Side-chain replacements in a nanobody against an SMI1/KNR4 family protein

Target, an SMI1/KNR4 family protein from Planctomycetia, or possibly one domain of it: MNERLRQLLVAAWHACPEEERHPPAAEGDLRAFEVEFGTIPPAFREYLTVCGGRVGGDGEWIDGLPELADSHRQFRADNEFWHMRGVFIIGWDGGGNPFGIELSSGRVLVEDHDFGGIHEMAPSFPAFLAAGLSPNAEPGAAPDTAG

Starting nanobody (VHH): QVQLVESGGGLVQAGGSLRLSCAASGNIRSINRRGWYRQTPGSQRELVATIKYEGIDSAGNTNYVDSVKGRFTISGDNAKNTVYLQMSSLKPEDTAVYYCNLINIIPGPGRYEFYWGQGTQVTVSS

The two are predicted to dock like this:
Amino acid sequence: MNERLRQLLVAAWHACPEEERHPPAAEGDLRAFEVEFGTIPPAFREYLTVCGGRVGGDGEWIDGLPELADSHRQFRADNEFWHMRGVFIIGWDGGGNPFGIELSSGRVLVEDHDFGGIHEMAPSFPAFLAAGLSPNAEPGAAPDTAG
Amino acid sequence: QVQLVESGGGLVQAGGSLRLSCAASGNIRSINRRGWYRQTPGSQRELVATIKYEGIDSAGNTNYVDSVKGRFTISGDNAKNTVYLQMSSLKPEDTAVYYCNLINIIPGPGRYEFYWGQGTQVTVSS
């Protein structure tokens, strides 16, 4: 991710209550995940090293490394239920829909289990993260400036 | 933990009616979504109907696949642990195993929890 986006992410991470934030992911834990589940897309891998997960979703729950393992196990176990293929799952929206990074394109896709099908949420994970931290991100923007 | 138990399946003639029940036990969150799915051999599960509760007093927001609109009704009370699928004007193509599904939505640092029942067979003859 670019330096500006990284600084927004770090600020949002510090604004998160201590009991709710994940520690930055350790390199050893990232490699252990990758042995079991495959290579983490580079932009998301960087995201986990900065904030450990959970930060930057605007009503969406972006997984930290512990949740990521469970999400992959669950998504793969329910392969007759979910239709998305070639997608690295990174979280779940507020309705329990999985979203992730399409490995072939880098797009962020969601599968809406309530008849909505598969849709693009963003053209890339950095774009997805920037949108969540900026235009509808009232919690991060308003409290810091309004006092 | 949540457990789901379906009941009410069986054999019925075309044009008939059945009412499926899904009894849930365990820790059900006030924000949750229940669904009915169906599956025939060799096919993927098809979502049939959903009811999404936005809180303890929510009436629930319902949705249906087009092929069952006007024939099937999903219902329940979020304060009660049972959700129903009322199926009317049944057709042979409605023959399937019907599965109940529950999604607990856990706000804050929480997680999503998916649960499935073991299924109940619905067979529509002739």
């Amino acid at each position: 991710m670019n330096e500006r986006l990284r600084q927004l992410l770090v600020a949002a991470w510090h604004a998160c209550p201590e009991e709710e934030r994940h520690p930055p992911a350790a390199e050893g834990d990232l490699r252990a995940f990758e042995v079991e589940f495959g290579t983490i897309p580079p932009a998301f891998r960087e995201y986990l090293t900065v904030c450990g997960g959970r930060v930057g979703g605007d009503g969406e729950w972006i997984d930290g490394l512990p949740e990521l393992a469970d999400s992959h196990r669950q998504f793969r176990a329910d392969n007759e239920f979910w239709h998305m293929r070639g997608v690295f799952i990174i979280g779940w929206d507020g309705g329990g829909n999985p979203f992730g990074i399409e490995l072939s394109s880098g797009r962020v896709l969601v599968e809406d289990h309530d008849f909505g099908g598969i849709h693009e949420m963003a053209p890339s994970f950095p774009a997805f993260l920037a949108a969540g931290l900026s235009p509808n991100a009232e919690p991060g923007a308003a409290p810091d400036t309004a006092g | 933990q949540v457990q789901l138990v379906e009941s009410g399946g069986g054999l019925v003639q075309a044009g008939g009616s059945l009412r499926l029940s899904c009894a849930a036990s365990g820790n059900i969150r006030s924000i949750n979504r229940r669904g009915w799915y169906r599956q025939t051999p060799g096919s993927q599960r098809e979502l049939v109907a959903t009811i999404k509760y936005e809180g303890i007093d929510s009436a629930g927001n319902t949705n249906y696949v087009d092929s069952v609109k006007g024939r099937f009704t999903i219902s329940g009370d979020n304060a009660k642990n049972t959700v129903y699928l009322q199926m009317s004007s049944l057709k042979p193509e409605d023959t399937a195993v019907y599965y109940c599904n529950l999604i607990n939505i856990i706000p804050g640092p929480g997680r999503y929890e998916f649960y499935w029942g073991q299924g109940t067979q619905v067979t529509v003859s002739s």

The target site includes helical residues Glu67, Ser71, Gln74, Asp78 and Phe81, strand residues Trp92 and Gly96, and loop residues Trp61, Trp82, His83, Gly94, Gly95, His113, Asp114 and Phe115. Numbering is sequential along each chain and follows no antibody scheme. All structures and binding outcomes here are computer predictions, not measurements.

Each variant is built on and compared with the reference, the best design so far. Initially this is the starting nanobody, which has no reliable placement on the target.

The first variant combines Arg33Thr in CDR1 with Gly108Val, Pro109Trp and Arg111Asn in CDR3. Predicted binding is weaker. Two positive charges go and the loop gains bulk, but neither design docks reliably, so contacts cannot explain the result.

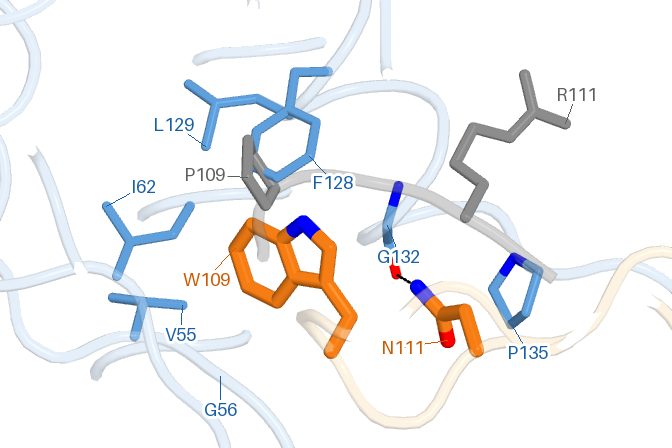
Pro109Trp and Arg111Asn with target Val55, Ile62 and Phe128, showing old side chains in gray, new ones in orange and target residues in blue. Here and below, any dashes link polar atoms that lie close in one sampled model; the text counts only contacts that most of the models share.

Thr50Ser and Lys52Tyr in CDR2 come with Pro107Asp and Gly110Ala in CDR3, and the variant is predicted to bind worse. Replacing proline and glycine may alter the loop's shape, though the pose remains uncertain.

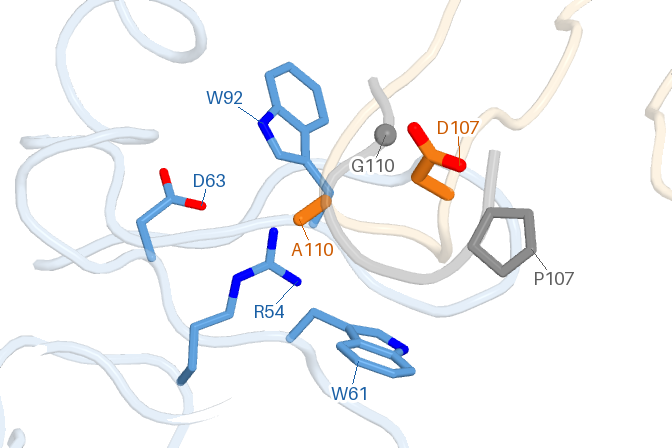
Gly110Ala and Pro107Asp with target Arg54, Trp61, Asp63 and Trp92.

Ile105Gln in CDR3 leaves predicted affinity about the same. Trading a hydrocarbon side chain for an amide does not settle the pose, and the reference keeps isoleucine.

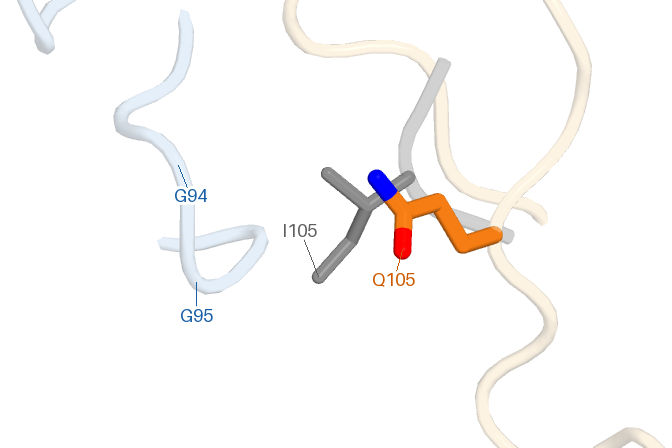
Ile105Gln with target Gly94 and Gly95.

With Ile103Thr, also in CDR3, predicted binding is essentially unchanged. The smaller, more polar residue leaves the placement unresolved and is not carried forward.

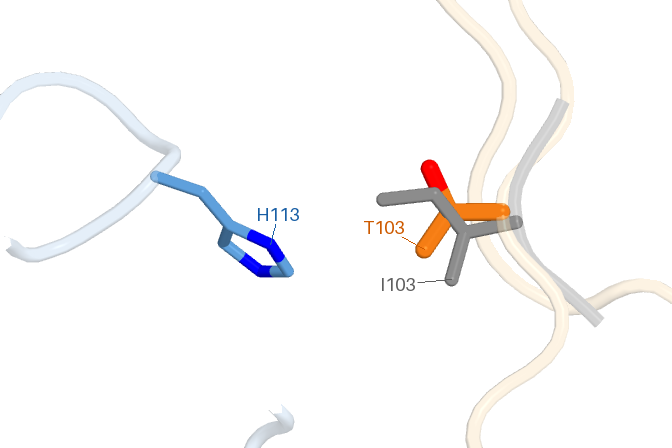
Ile103Thr with target His113.

Ile106Met, Gly108Thr, Tyr112Ile and Phe114Arg change CDR3 together. This variant is expected to be a weaker binder. It loses two aromatic rings and gains a charge, but no single replacement can be blamed.

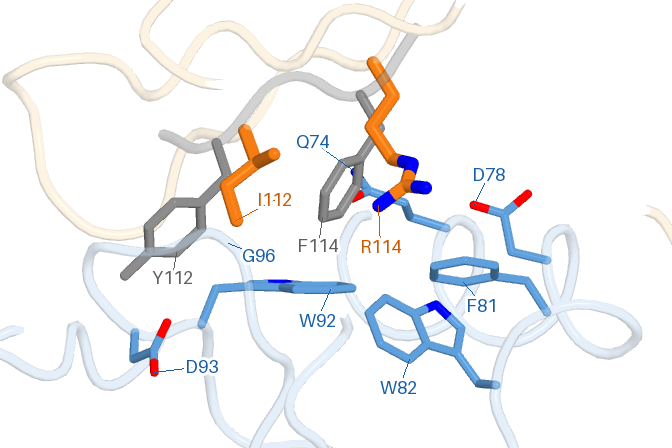
Tyr112Ile and Phe114Arg with target Asp78, Phe81, Trp82 and Trp92.

With Tyr112Glu alone, predicted affinity falls. A carboxylate seems a poor substitute for the aromatic ring, although there are no dependable contacts to show why.

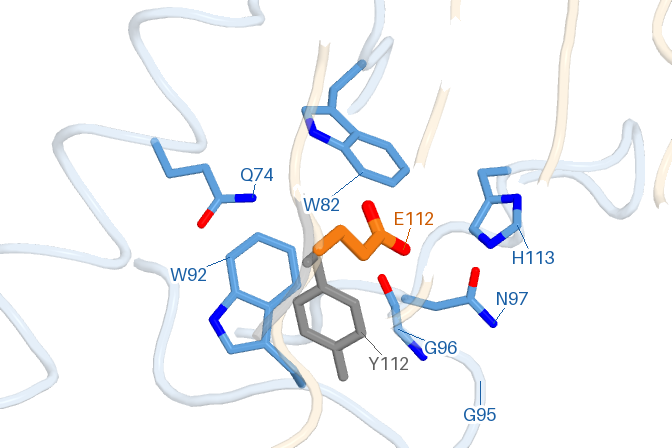
Tyr112Glu with target Gln74, Trp82 and Trp92.

Pro109Tyr is predicted to bind worse. It removes a backbone constraint and adds a large ring, but with the pose still in doubt, the cause stays open.

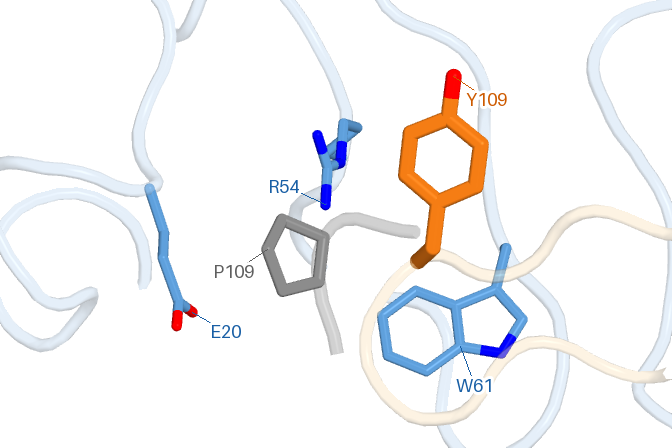
Pro109Tyr with target Glu20, Arg54 and Trp61.

The next variant carries Arg33Tyr, Ile103Leu, Gly108Tyr and Phe114Trp. Its predicted binding is weaker. The added aromatic surface yields no clear binding mode, and the starting sequence remains the reference.

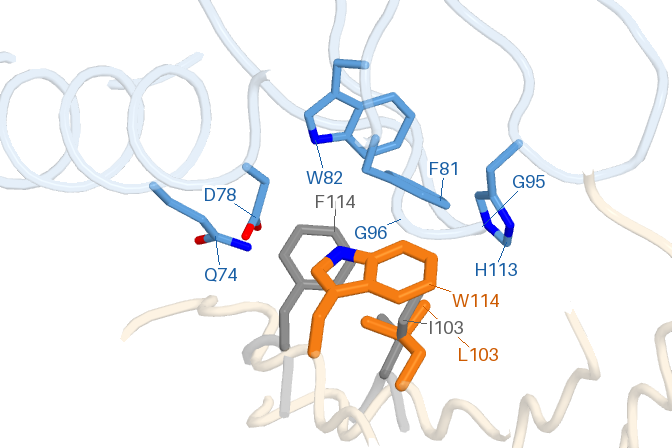
Phe114Trp and Ile103Leu with target Asp78, Phe81, Trp82 and His113.

With Phe114Gln in CDR3, predicted binding is far stronger, and this variant becomes the reference. The nanobody now takes a well-defined pose, its Gln114 resting against target Phe81. A slimmer, neutral, polar side chain plausibly fits better than a rigid ring beside this helix, which also presents the acidic target Asp78. That is an inference, since there is no trustworthy earlier pose for comparison.

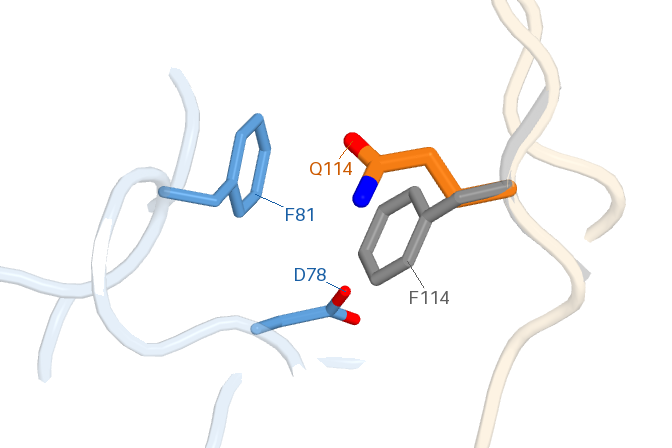
Phe114Gln with target Asp78 and Phe81.

Ile103Arg, made on this new reference, is predicted to bind far worse. Binder Ile103 lies against the rings of target Phe81 and His113, whereas with arginine the defined pose is lost. A long, charged side chain is probably hard to accommodate where a nonpolar one covered those rings.

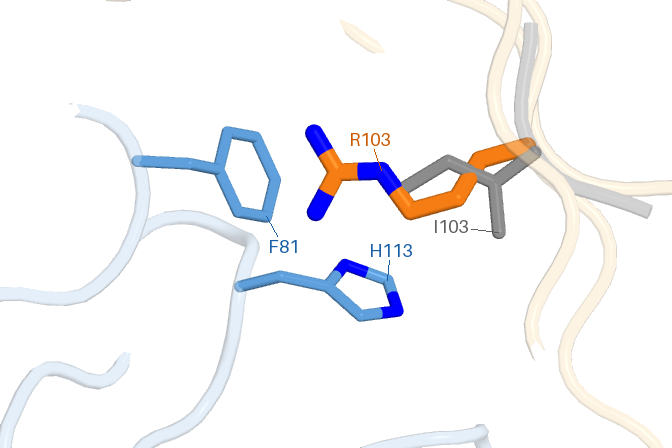
Ile103Arg with target Phe81 and His113.

With Tyr112Ser, the modelled interface deteriorates sharply. In the reference, binder Tyr112 packs against target Gln74, Trp82 and Trp92. Its side chain hydrogen-bonds to target Asp78 and Trp82, and its backbone to target Gln74. Serine keeps a hydroxyl but has neither the ring nor the reach, which likely explains why the variant cannot be placed reliably.

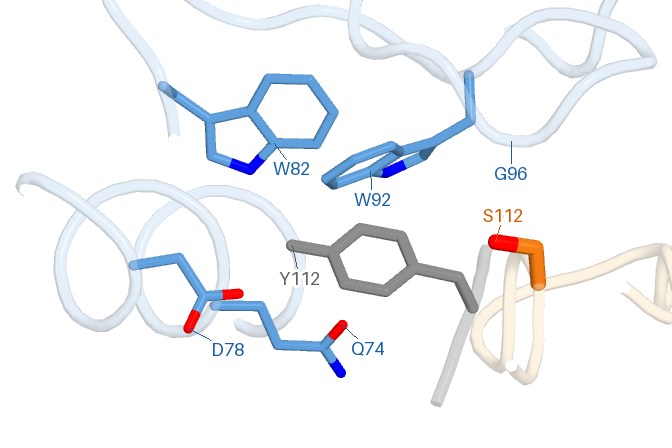
Tyr112Ser with target Gln74, Asp78, Trp82 and Trp92.

Ile103Arg, Ile105Leu, Gly108Ser and Arg111Lys are made together, and predicted affinity falls steeply. In the reference, Ile105 sits on target Gly95, Gly108 grazes target Trp61, and Arg111 leans on target Trp92. The variant has no settled pose. Ile103Arg was similarly damaging alone, so little can be learned about the other three replacements.

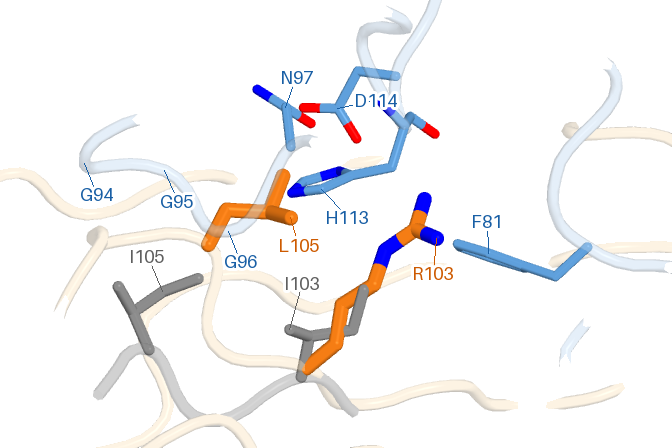
Ile103Arg and Ile105Leu with target Phe81, Gly95 and His113.

The Tyr112Arg variant is expected to be a much weaker binder. The tyrosine's packing and hydrogen bonds give way to an uncertain placement. Arginine is long and could in principle pair with target Asp78, so length and polarity appear insufficient. As with serine and glutamate, what seems to be missing is an aromatic ring that holds a hydroxyl in position.

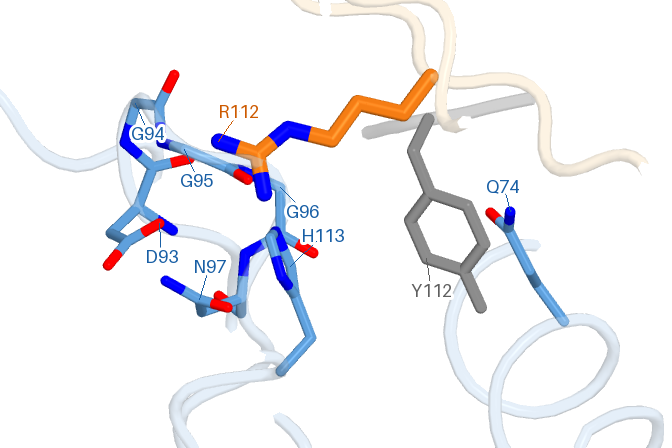
Tyr112Arg with target Gln74, Asp93, Gly96 and His113.

Gly108Pro, Pro109Tyr, Gly110Ser and Tyr112Ser together make predicted binding far weaker. Reference residues 108 to 110 only brush the target, around its Trp61, Trp92, Asp93 and Gly96, and the variant no longer docks convincingly. Losing binder Tyr112 could account for this, although a reshaped loop may contribute.

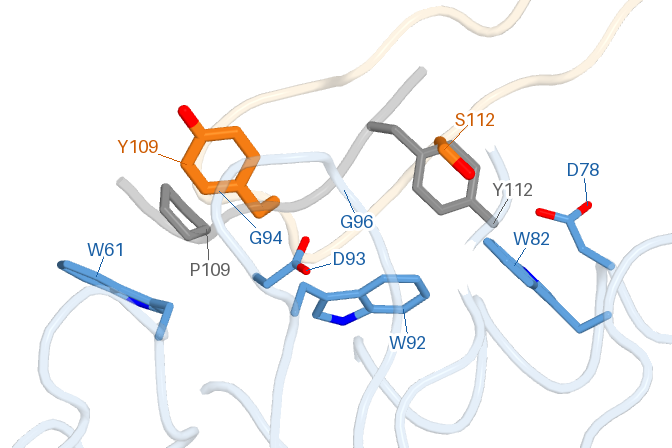
Tyr112Ser and Pro109Tyr with target Trp61, Asp78, Trp82 and Trp92.

Arg111Tyr is predicted to bind worse. Both side chains lie against target Trp92, so the contacts do not explain the difference. A positive charge may suit a neighbourhood that includes the acidic target residues Glu67 and Asp70. The reference keeps arginine.

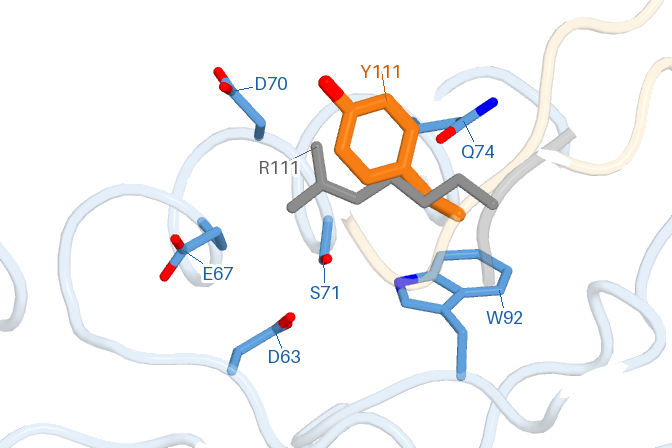
Arg111Tyr with target Glu67, Asp70 and Trp92.

With Pro109His, the modelled interface improves, and the variant becomes the reference. Like proline, histidine only skims target Trp61 and Trp92, and it adds a light touch on target Glu67. Elsewhere, the backbone of binder Gly108 gains a hydrogen bond to target Arg54, and binder Arg111 gains packing against target Asp70 and Ser71. Meanwhile, binder Arg33 loses its hydrogen bond to the backbone of target His113, and binder Ile103 loses its packing against target Phe81. The benefit may come from a shift of the loop more than from histidine's own contacts.

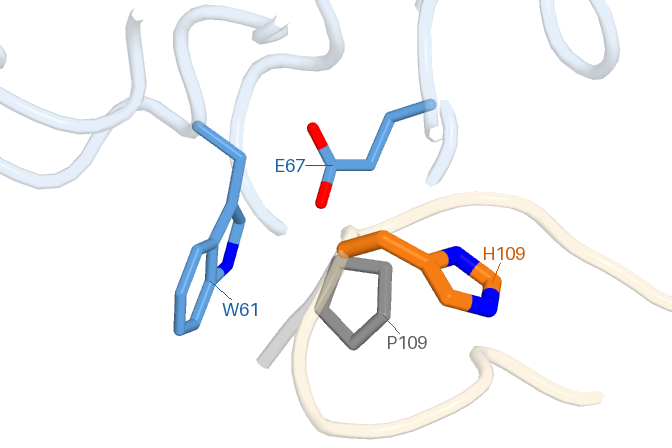
Pro109His with target Trp61 and Glu67.

Ile31His in CDR1, Lys52Arg in CDR2, and Ile103Met and His109Pro in CDR3 come next, the last restoring the original proline. Predicted affinity rises, and all four are carried forward. Binder His31 lightly touches target Gly94, where isoleucine had no steady contact. Binder Arg52 gives up lysine's packing and salt bridge with target Asp114 and merely grazes target Gly95. Met103 reaches both target Phe81 and His113, while isoleucine in the preceding reference reached only His113. Pro109 now rests against target Glu67.

Elsewhere, binder Arg33 regains its hydrogen bond to the target His113 backbone and packs against target Asp114, and binder Gln114 gains a hydrogen bond to target Asp78. The Gly108 bond to target Arg54 and the Arg111 contact with target Asp70 disappear. Flexible, nonpolar methionine may span the two target rings better, but no variant isolates its effect.

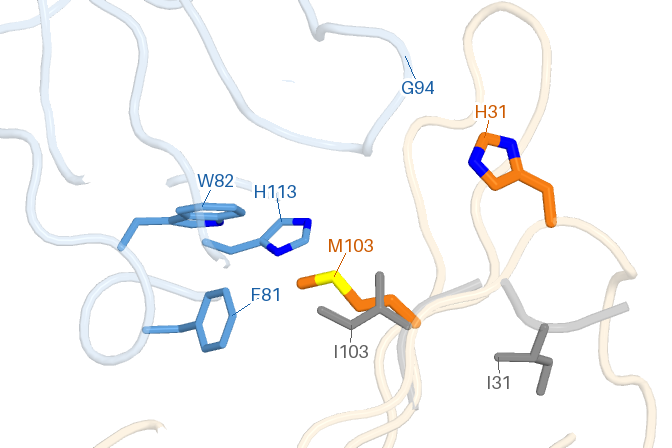
Ile103Met and Ile31His with target Phe81, Trp82, Gly94 and His113.

With Arg52Lys, Gly108Ala, Arg111Asn and Tyr112Ile, the nanobody is predicted to bind far worse. In the reference, Arg52 and Gly108 make only glancing contacts, Arg111 lies on target Trp92, and Tyr112 keeps its network while also covering target Gly96. The variant loses its defined pose. Isoleucine offers neither an aromatic ring nor a hydroxyl, making position 112 the likeliest cause, though the replacements are not separated.

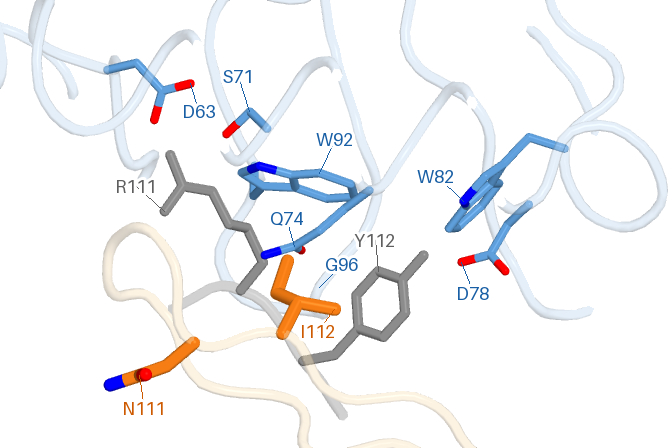
Tyr112Ile and Arg111Asn with target Gln74, Asp78, Trp82 and Trp92.

The best design overall differs from the start by Ile31His, Lys52Arg, Ile103Met and Phe114Gln. It has a confidently modelled interface and is predicted to bind far better than the starting nanobody.

Final sequence: QVQLVESGGGLVQAGGSLRLSCAASGNIRSHNRRGWYRQTPGSQRELVATIRYEGIDSAGNTNYVDSVKGRFTISGDNAKNTVYLQMSSLKPEDTAVYYCNLMNIIPGPGRYEQYWGQGTQVTVSS

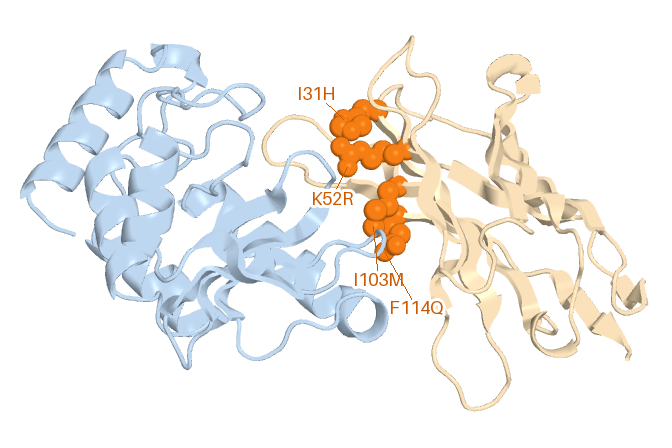
The final complex, with the target in pale blue, the binder in pale orange and side chains that differ from the start as orange spheres.

The predictions favor a binder whose CDR3 covers the target's aromatic residues while meeting the polar groups between them. Tyrosine at binder position 112 is central, packing against target Trp82 and Trp92 and hydrogen-bonding to target Gln74, Asp78 and Trp82. At 114, glutamine is strongly preferred to phenylalanine beside target Asp78 and Phe81. Position 103 suits a nonpolar methionine or isoleucine against target Phe81 and His113, and 111 suits arginine over tyrosine on target Trp92. Binder Ile105 and Pro109 add packing on target Gly95 and Glu67 respectively, and 109 also accepts histidine.

Outside CDR3, binder Arg33 forms a salt bridge with target Asp114, which binder Thr50 and Leu47 also touch. Framework residues Tyr37 and Trp116 pack against target Phe81, while Leu47, Asn63 and Val65 meet target Phe115. None of these binder positions is tested alone.

The predictions disfavor replacing Tyr112, putting arginine at 103 and restoring phenylalanine at 114. They also give no support to adding tyrosine or tryptophan around positions 108 to 111 simply because the target surface is aromatic.